The target is a Tnp1/En/Spm transposase from Mesangiospermae: MGREVTISKLAFLQSRDKHVLQLEEQHTDMRSRIKHLESLVHKLIGHHESVNKNSKKKCNLLDFSGSGKIVAEGHWSSSDPVELVHFVPLGLNATRVWVDIPRVPNASLWMPTSELHCIEDAIGTTIAWPSDKVVML

The starting nanobody, numbered sequentially along its chain: QVQLVESGGGLVRPGGSLRLSCAASGSLSGLRFMGWYRQAPGKQRELVARIFSSGRTLYADSVKGRFTISRDNAKNAVYLQMNSLKPEDTAVYYCNALIDRGGFVMYWGQGTQVTVSS

Here is the predicted structure of the unmutated complex.
Amino acid sequence: MGREVTISKLAFLQSRDKHVLQLEEQHTDMRSRIKHLESLVHKLIGHHESVNKNSKKKCNLLDFSGSGKIVAEGHWSSSDPVELVHFVPLGLNATRVWVDIPRVPNASLWMPTSELHCIEDAIGTTIAWPSDKVVML
Amino acid sequence: QVQLVESGGGLVRPGGSLRLSCAASGSLSGLRFMGWYRQAPGKQRELVARIFSSGRTLYADSVKGRFTISRDNAKNAVYLQMNSLKPEDTAVYYCNALIDRGGFVMYWGQGTQVTVSS
Repeated sequence: MGREVTISKLAFLQSRDKHVLQLEEQHTDMRSRIKHLESLVHKLIGHHESVNKNSKKKCNLLDFSGSGKIVAEGHWSSSDPVELVHFVPLGLNATRVWVDIPRVPNASLWMPTSELHCIEDAIGTTIAWPSDKVVML
Repeated sequence: QVQLVESGGGLVRPGGSLRLSCAASGSLSGLRFMGWYRQAPGKQRELVARIFSSGRTLYADSVKGRFTISRDNAKNAVYLQMNSLKPEDTAVYYCNALIDRGGFVMYWGQGTQVTVSS
């Protein structure tokens, strides 16, 4: 009486042990894949943070007439007086800036050229702006 | 909502020509300009050419005399004819538009690769 039940229970326990080992292997594989994904996410976050730390020196351009109005968003390029902006030296008390986003597209440039007269003309290029009208962010 | 889709990029030898196209979908009411920018690896995205709603054009100094921007109002399309291409013209070229919608909104395409190489 007890041997046949014992033999059937042993076969059942051996089958269960195989299933448990298979689940442990799957769990180990899944854990390894999760760690790999976590490493990739960490690299992506680190790359994003590195890009942000190396991002342009953002600034706002204030209307040079003194209204206090922001006419464009941009980023700082240079304050060296001998550097050129559209073939003209920057000069003292001026900052060379990239114009990125217009706030007032038709606002006049401080130092217009024959082709560049307003903010929207200068988007994607550099201009000279009064240093006291460049607000670093 | 406006969507911009560029096409016409590819590989070309120095001295060759390419024509980029930008198709705009959606309303262009309030359009101030459309244009082309480019970005080479490790460089700032820079203006290449712009065409205003008035038809006035503007070019970067580095492309004047070689590139021509044009617009087909019937097709809501903007083109960039690129002649006398140089290796330094290699970049992803982006179409953009500035539209007045009660505030100024800048729309960008996803870009098309231009490679100038021997």

All the structures and effects on binding here are computed judgments of the interface, not measurements.

The first step combines Arg32Leu, Arg56His, Leu58Met and Leu98Lys in the binder. Arg32 and Arg56 form salt bridges with target Glu120 and Asp121 respectively, while Leu58 lies against target Glu115, Leu116 and Asp121, and Leu98 against Pro102 and Pro105. With these substitutions, binding would probably be severely compromised. No reliable pose emerges, perhaps because both bridging arginines are gone, and the starting design remains the parent.

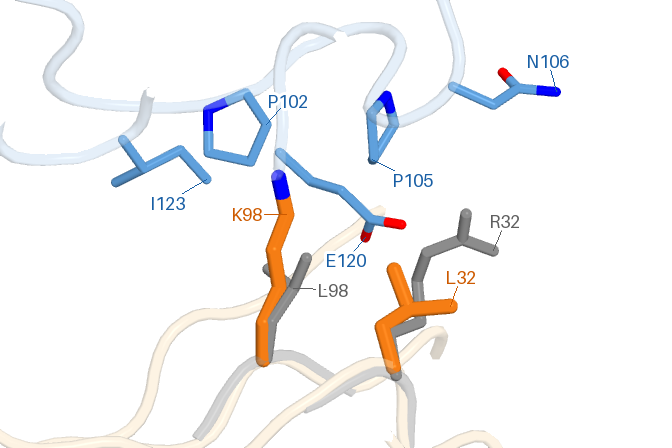
Leu98Lys and Arg32Leu, with old side chains gray, new ones orange, and target residues including Pro102, Pro105 and Glu120 blue. Here and below, any dashes link polar atoms that lie close in one sampled model; the text goes by what most predictions agree on, which may be fewer bonds.

Next come Arg50Val and Phe104Trp. Arg50, in CDR2, hydrogen-bonds to the target backbone at Glu120, Asp121 and Ile123, and Phe104, in CDR3, rests on target Pro105. The pair is expected to lower affinity sharply. The binder cannot be placed with confidence; valine's side chain cannot make those hydrogen bonds, though the bulkier tryptophan may also contribute.

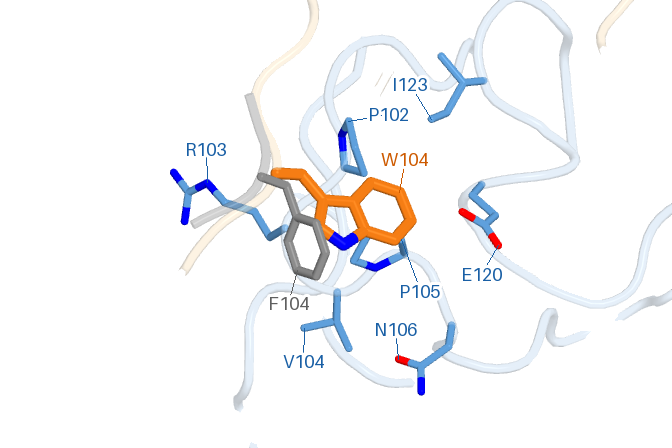
Phe104Trp, with target Pro102 through Asn106.

Arg32Ile and Phe52Leu replace the bridge to target Glu120 and a ring lying against Glu120 and Asp121. Predicted affinity falls far below the parent's. There is no dependable pose, but plausibly two aliphatic side chains serve this acidic patch poorly.

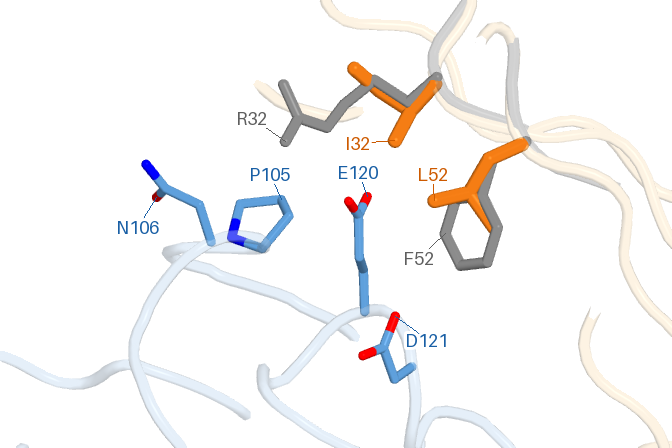
Phe52Leu and Arg32Ile, with target Pro105, Glu120 and Asp121.

Phe33Tyr and Phe104Gln add polarity where Phe33 meets target Glu120 and Ile123 and Phe104 meets Pro105. This greatly weakens modelled binding and leaves the pose unresolved. Losing a ring against proline could be responsible, as could the added hydroxyl.

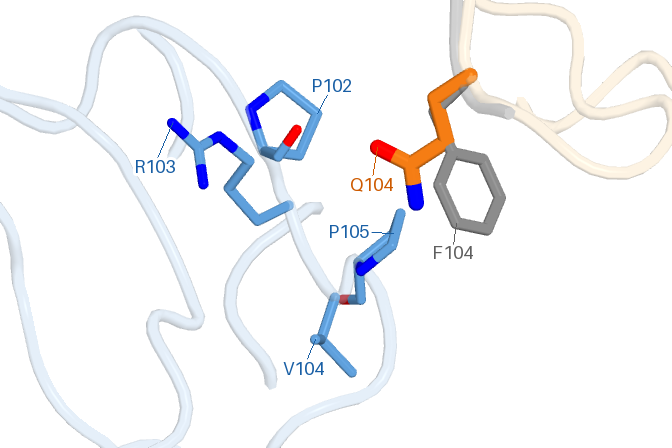
Phe104Gln, with target Pro102 through Pro105.

Asp100Val alters a CDR3 residue with no consistent target contact. Binding would probably suffer. The binder's placement becomes uncertain, for reasons the contacts do not reveal.

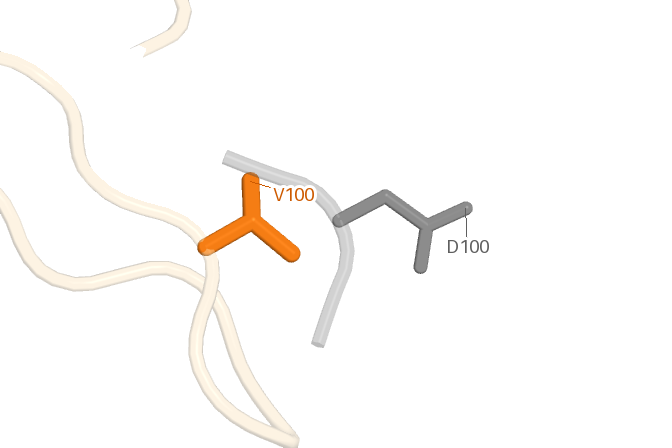
Asp100Val, with no target residue near enough to draw.

Leu58Phe and Tyr59Arg change neighbours in CDR2. Leu58 sits against target Glu115, Leu116 and Asp121, while Tyr59 only grazes Glu115. Together they are expected to raise affinity, and this design becomes the parent. Phe58 spans target His86, Glu115, Leu116 and Thr125, suggesting that the ring covers this surface better. The binder shifts, bringing Arg56 onto target His117 and Phe104 onto Glu120, while its Phe33 and Tyr37 leave target Ile123.

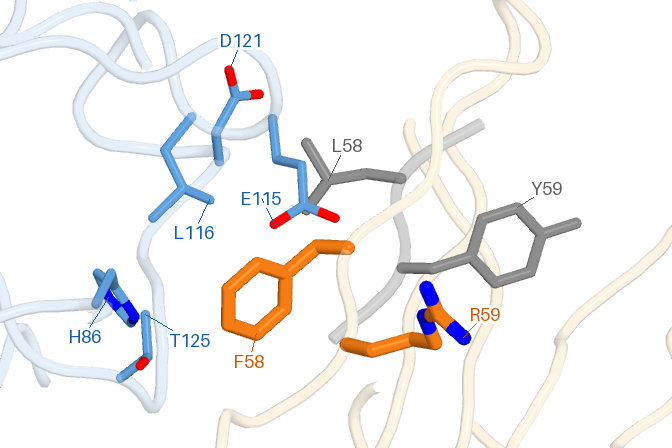
Leu58Phe and Tyr59Arg, with target His86, Glu115, Leu116 and Thr125.

Phe58Leu takes that ring off target His86 and its neighbours while keeping Arg59. Computed affinity drops steeply from the parent's. Leu58 reaches only target Asp121, and the shifted binder loses the new Arg56 and Phe104 contacts. The phenylalanine therefore probably drove the previous gain.

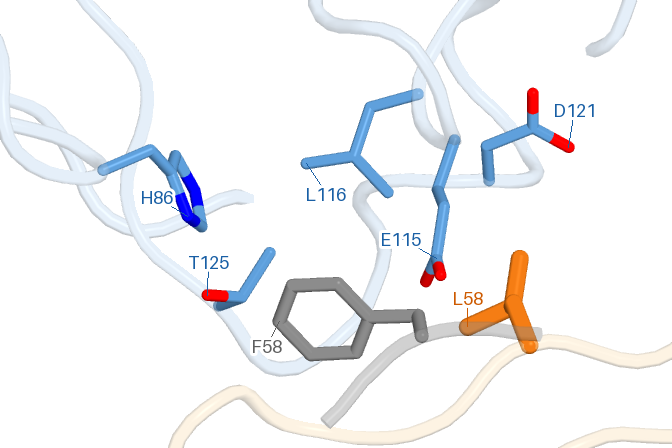
Phe58Leu, with target His86, Leu116, Asp121 and Thr125.

Arg32Lys and Arg56His alter both salt bridges; Arg56 also touches target His117 and hydrogen-bonds to the Glu115 backbone. The prediction is much weaker binding, with no settled pose. Lysine keeps the charge but lacks the forked guanidinium, and histidine is short and mostly neutral, so either could be responsible.

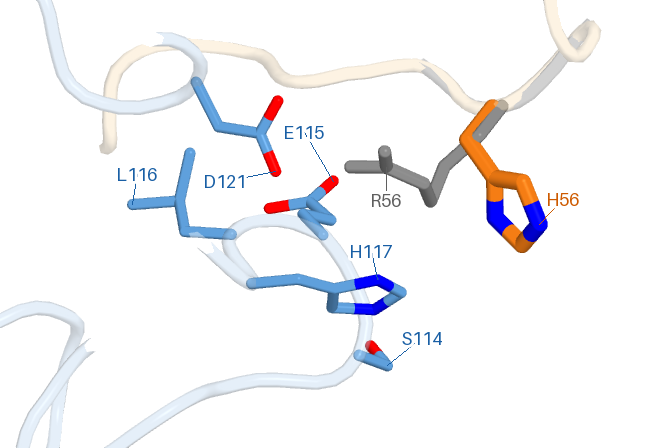
Arg56His, with target Glu115, His117 and Asp121.

Phe52Arg replaces the ring on target Asp121, and Leu98Met a side chain now just brushing target Ile123. Binding would probably be compromised. Yet Arg52 bridges to target Glu120 and Asp121, and Met98 settles against Ile123. The accompanying shift may outweigh those gains, since Arg56 loses its backbone hydrogen bond and Phe104 leaves target Glu120.

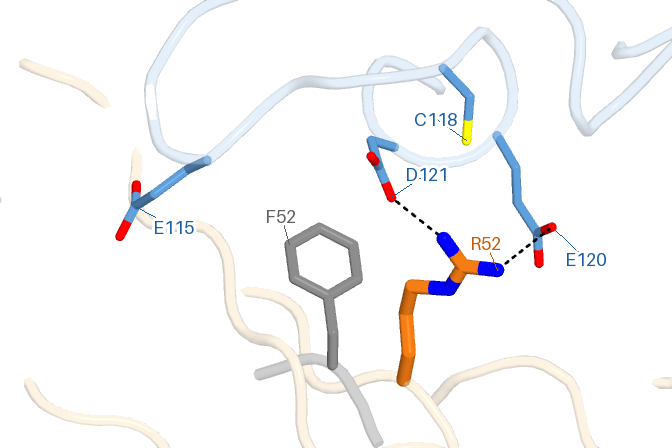
Phe52Arg, with target Glu120 and Asp121.

The next step combines Phe58Leu, Arg59Tyr, Arg101Gly and Phe104Tyr. Phe58 covers the target's His86 patch, Arg59 grazes Glu115, Arg101 has no stable partner, and Phe104 touches target Pro105 and Glu120. The set is expected to lower affinity. Tyr104 gains a hydrogen bond to target Glu120, but Leu58 holds only target Leu116, a loss that may mask any benefit.

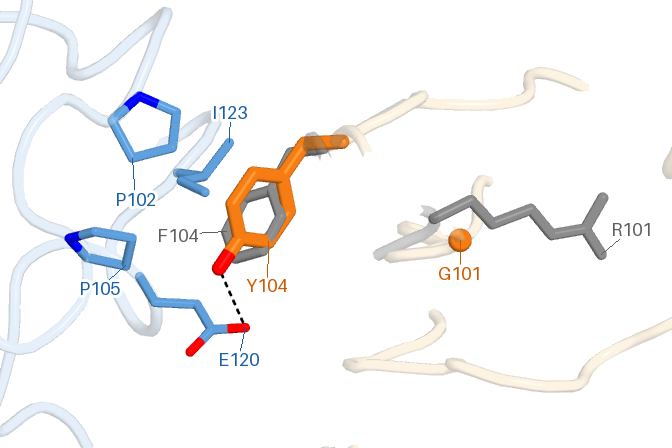
Phe104Tyr and Arg101Gly, with target Pro102, Pro105, Glu120 and Ile123.

Arg59Lys keeps the charge on a residue that scarcely reaches target Glu115. Predicted affinity is diminished relative to the parent. The pose shifts, but lysine makes the same marginal contact, which does not explain the loss.

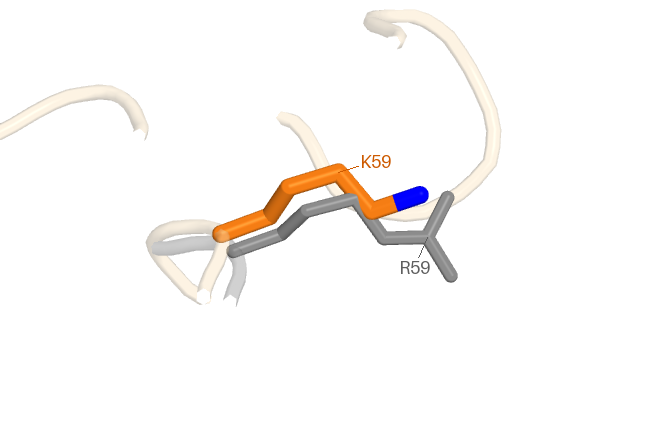
Arg59Lys, with no target residue near enough to draw.

Arg50Phe and Phe58Met replace the hydrogen-bond donor to the target backbone at Asp121 and Ile123, and the ring on His86. This greatly weakens computed affinity, and no convincing pose remains. As with valine, phenylalanine at 50 cannot supply those bonds, although losing Phe58 may itself be enough.

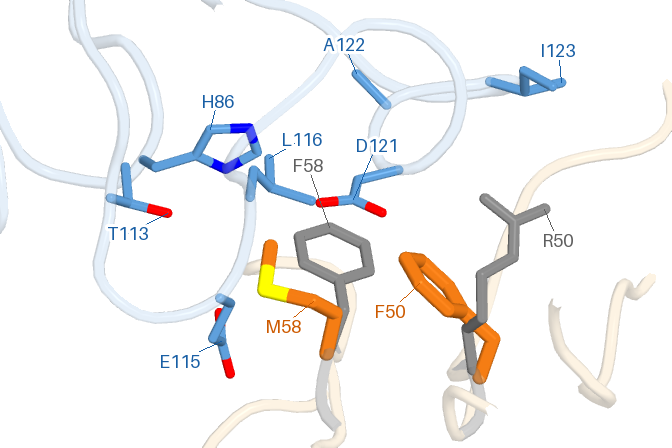
Phe58Met and Arg50Phe, with target His86, Leu116, Asp121 and Ile123.

Phe104Tyr now comes alone, adding a hydroxyl to the ring on target Pro105 and Glu120. Binding would probably improve, and the substitution is carried forward. Tyr104 hydrogen-bonds to target Glu120 and extends its packing to Pro102 and Ile123, while binder Arg32 also settles against Glu120. Tyrosine seems to suit a nonpolar surface with a carboxylate at its edge.

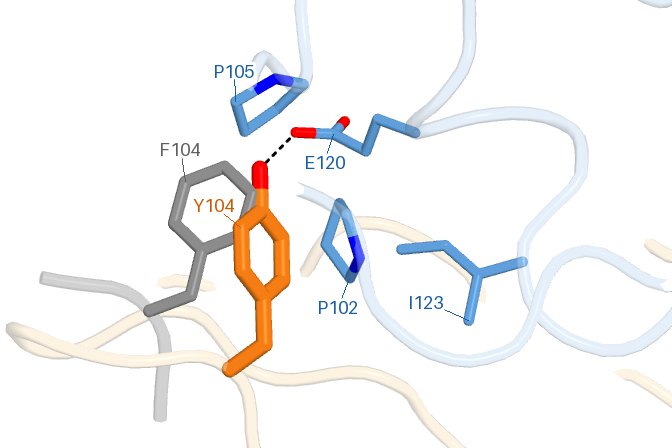
Phe104Tyr, with target Pro102, Pro105, Glu120 and Ile123.

Leu28Ile, Ser54Asp, Phe58Leu and Asp100Val follow. Of the old residues, only Phe58 consistently touches the target, at His86, Glu115 and Leu116. The combination is expected to raise affinity, and all four pass into the parent. Leu58 keeps target His86 and Leu116, and the others still have no lasting contact. Phe58Leu and Asp100Val each hurt when tried alone in earlier parents, so context apparently matters, but the contacts do not account for the gain.

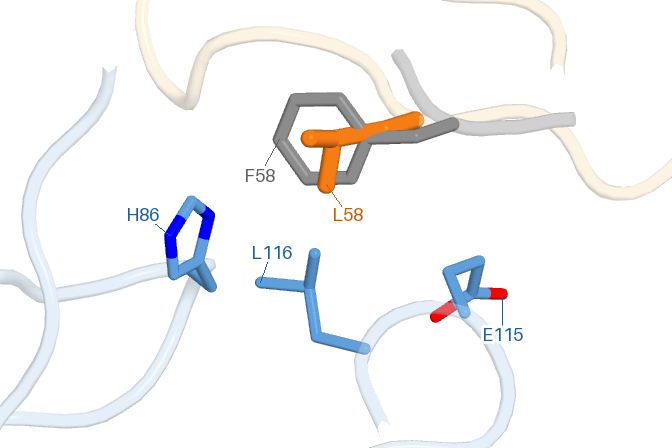
Phe58Leu, with target His86, Glu115 and Leu116.

Phe52Leu, on its own, exchanges the ring against target Asp121 for a branched side chain. Modelled affinity ends up far below the parent's. Leu52 still touches Asp121, and Arg56 even gains a hydrogen bond to target His117. The contacts offer no clear cause, though the flat ring may fit here in a way leucine cannot.

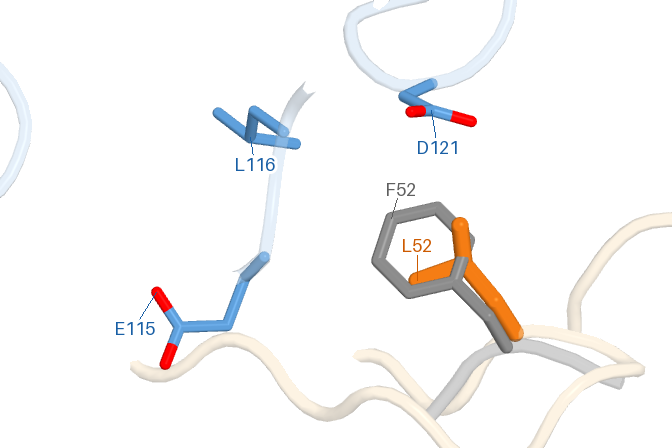
Phe52Leu, with target Glu115, Leu116 and Asp121.

Ile28Leu, Arg59Tyr, Gly103Arg and Tyr104Phe come together. Ile28 and Gly103 have no regular partners, Arg59 skims target Phe87, and Tyr104 hydrogen-bonds to target Glu120. The set weakens predicted binding. Phe104 keeps all the tyrosine's packing, making the lost hydrogen bond the likeliest cause, though it is not isolated here.

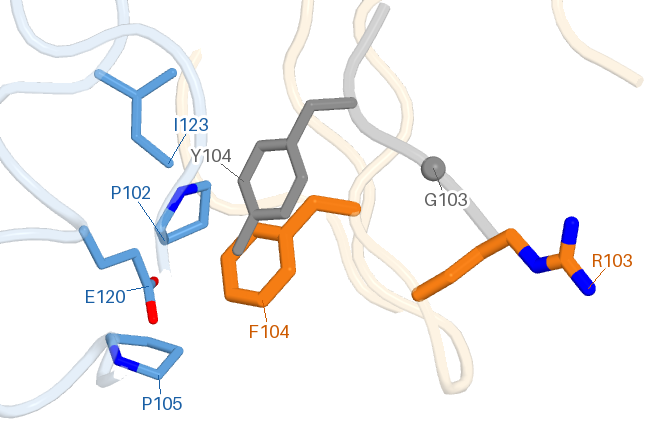
Tyr104Phe and Gly103Arg, with target Pro102, Pro105, Glu120 and Ile123.

Phe52Tyr and Arg56Tyr change two partners of target Asp121, with Arg56 also holding Glu115 and His117. Binding would probably be badly compromised. No trustworthy pose is found; tyrosine cannot replace the salt bridge, and a hydroxyl at 52 may crowd the site.

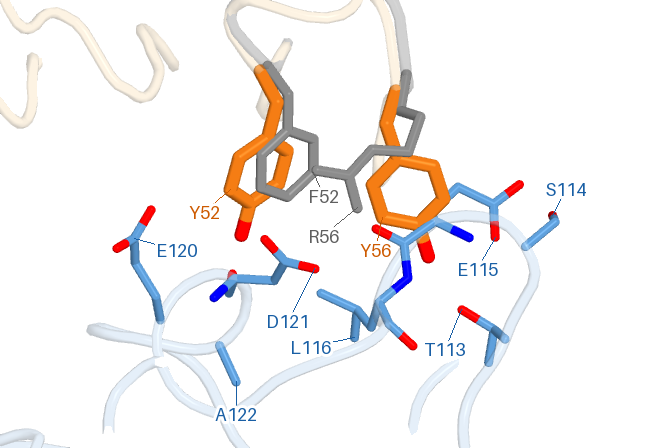
Arg56Tyr and Phe52Tyr, with target Glu115, Glu120 and Asp121.

Arg59Tyr restores the starting residue where arginine lightly touches target Phe87. It is expected to leave affinity about the same, and the parent is kept. Tyrosine makes the same glancing contact, consistent with a peripheral position.

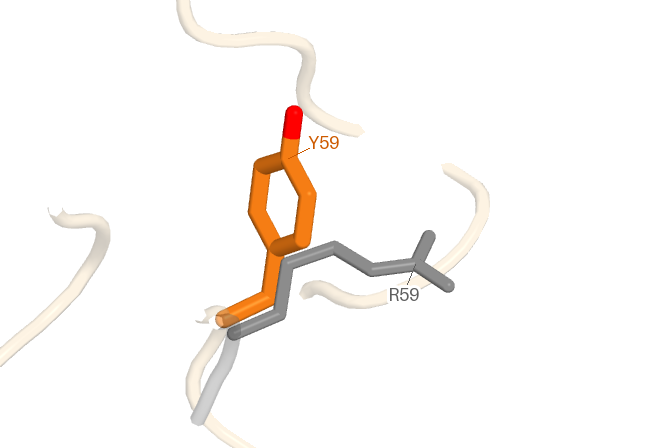
Arg59Tyr, with no target residue near enough to draw.

The best design carries Leu28Ile, Ser54Asp, Tyr59Arg, Asp100Val and Phe104Tyr. Its interface is confidently modelled, and it is predicted to bind far better than the start: QVQLVESGGGLVRPGGSLRLSCAASGSISGLRFMGWYRQAPGKQRELVARIFSDGRTLRADSVKGRFTISRDNAKNAVYLQMNSLKPEDTAVYYCNALIVRGGYVMYWGQGTQVTVSS

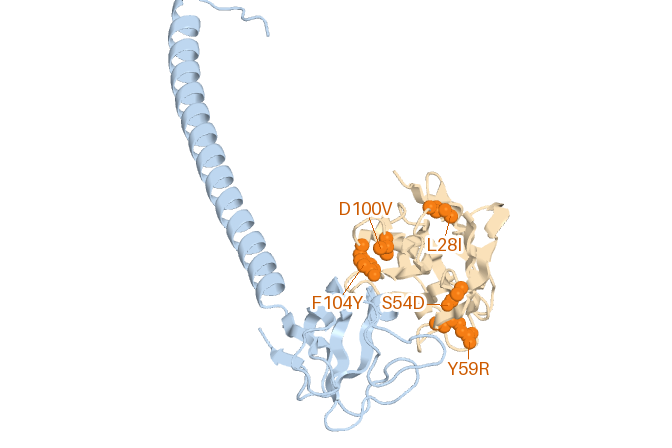
The final complex, target pale blue and binder pale orange, with side chains that differ from the start as orange spheres.

The predictions favor a binder that surrounds target Glu120 and Asp121 with arginines and aromatic rings. Binder Arg32 and Arg56 supply the salt bridges, and Arg50 hydrogen-bonds to the target backbone. Every variant lacking one of them fares much worse, although none was replaced alone. Single substitutions give firmer support to phenylalanine at 52, against target Asp121, and tyrosine at 104, which covers target Pro102, Pro105 and Ile123 while hydrogen-bonding to Glu120.

Binder position 58 suits a hydrophobic side chain against target His86 and Leu116, with phenylalanine preferred in one background and leucine serving in the final one. The framework contributes too, through untested residues: Tyr37 and Leu47 meet target Gly124 and Thr125, and Asp61 and Lys64 meet target Phe87. The predictions argue against replacing the three central arginines, putting leucine at 52 or lysine at 59, or giving up the hydroxyl at 104. Extra salt bridges do not appear worth having if they displace the contacts already there.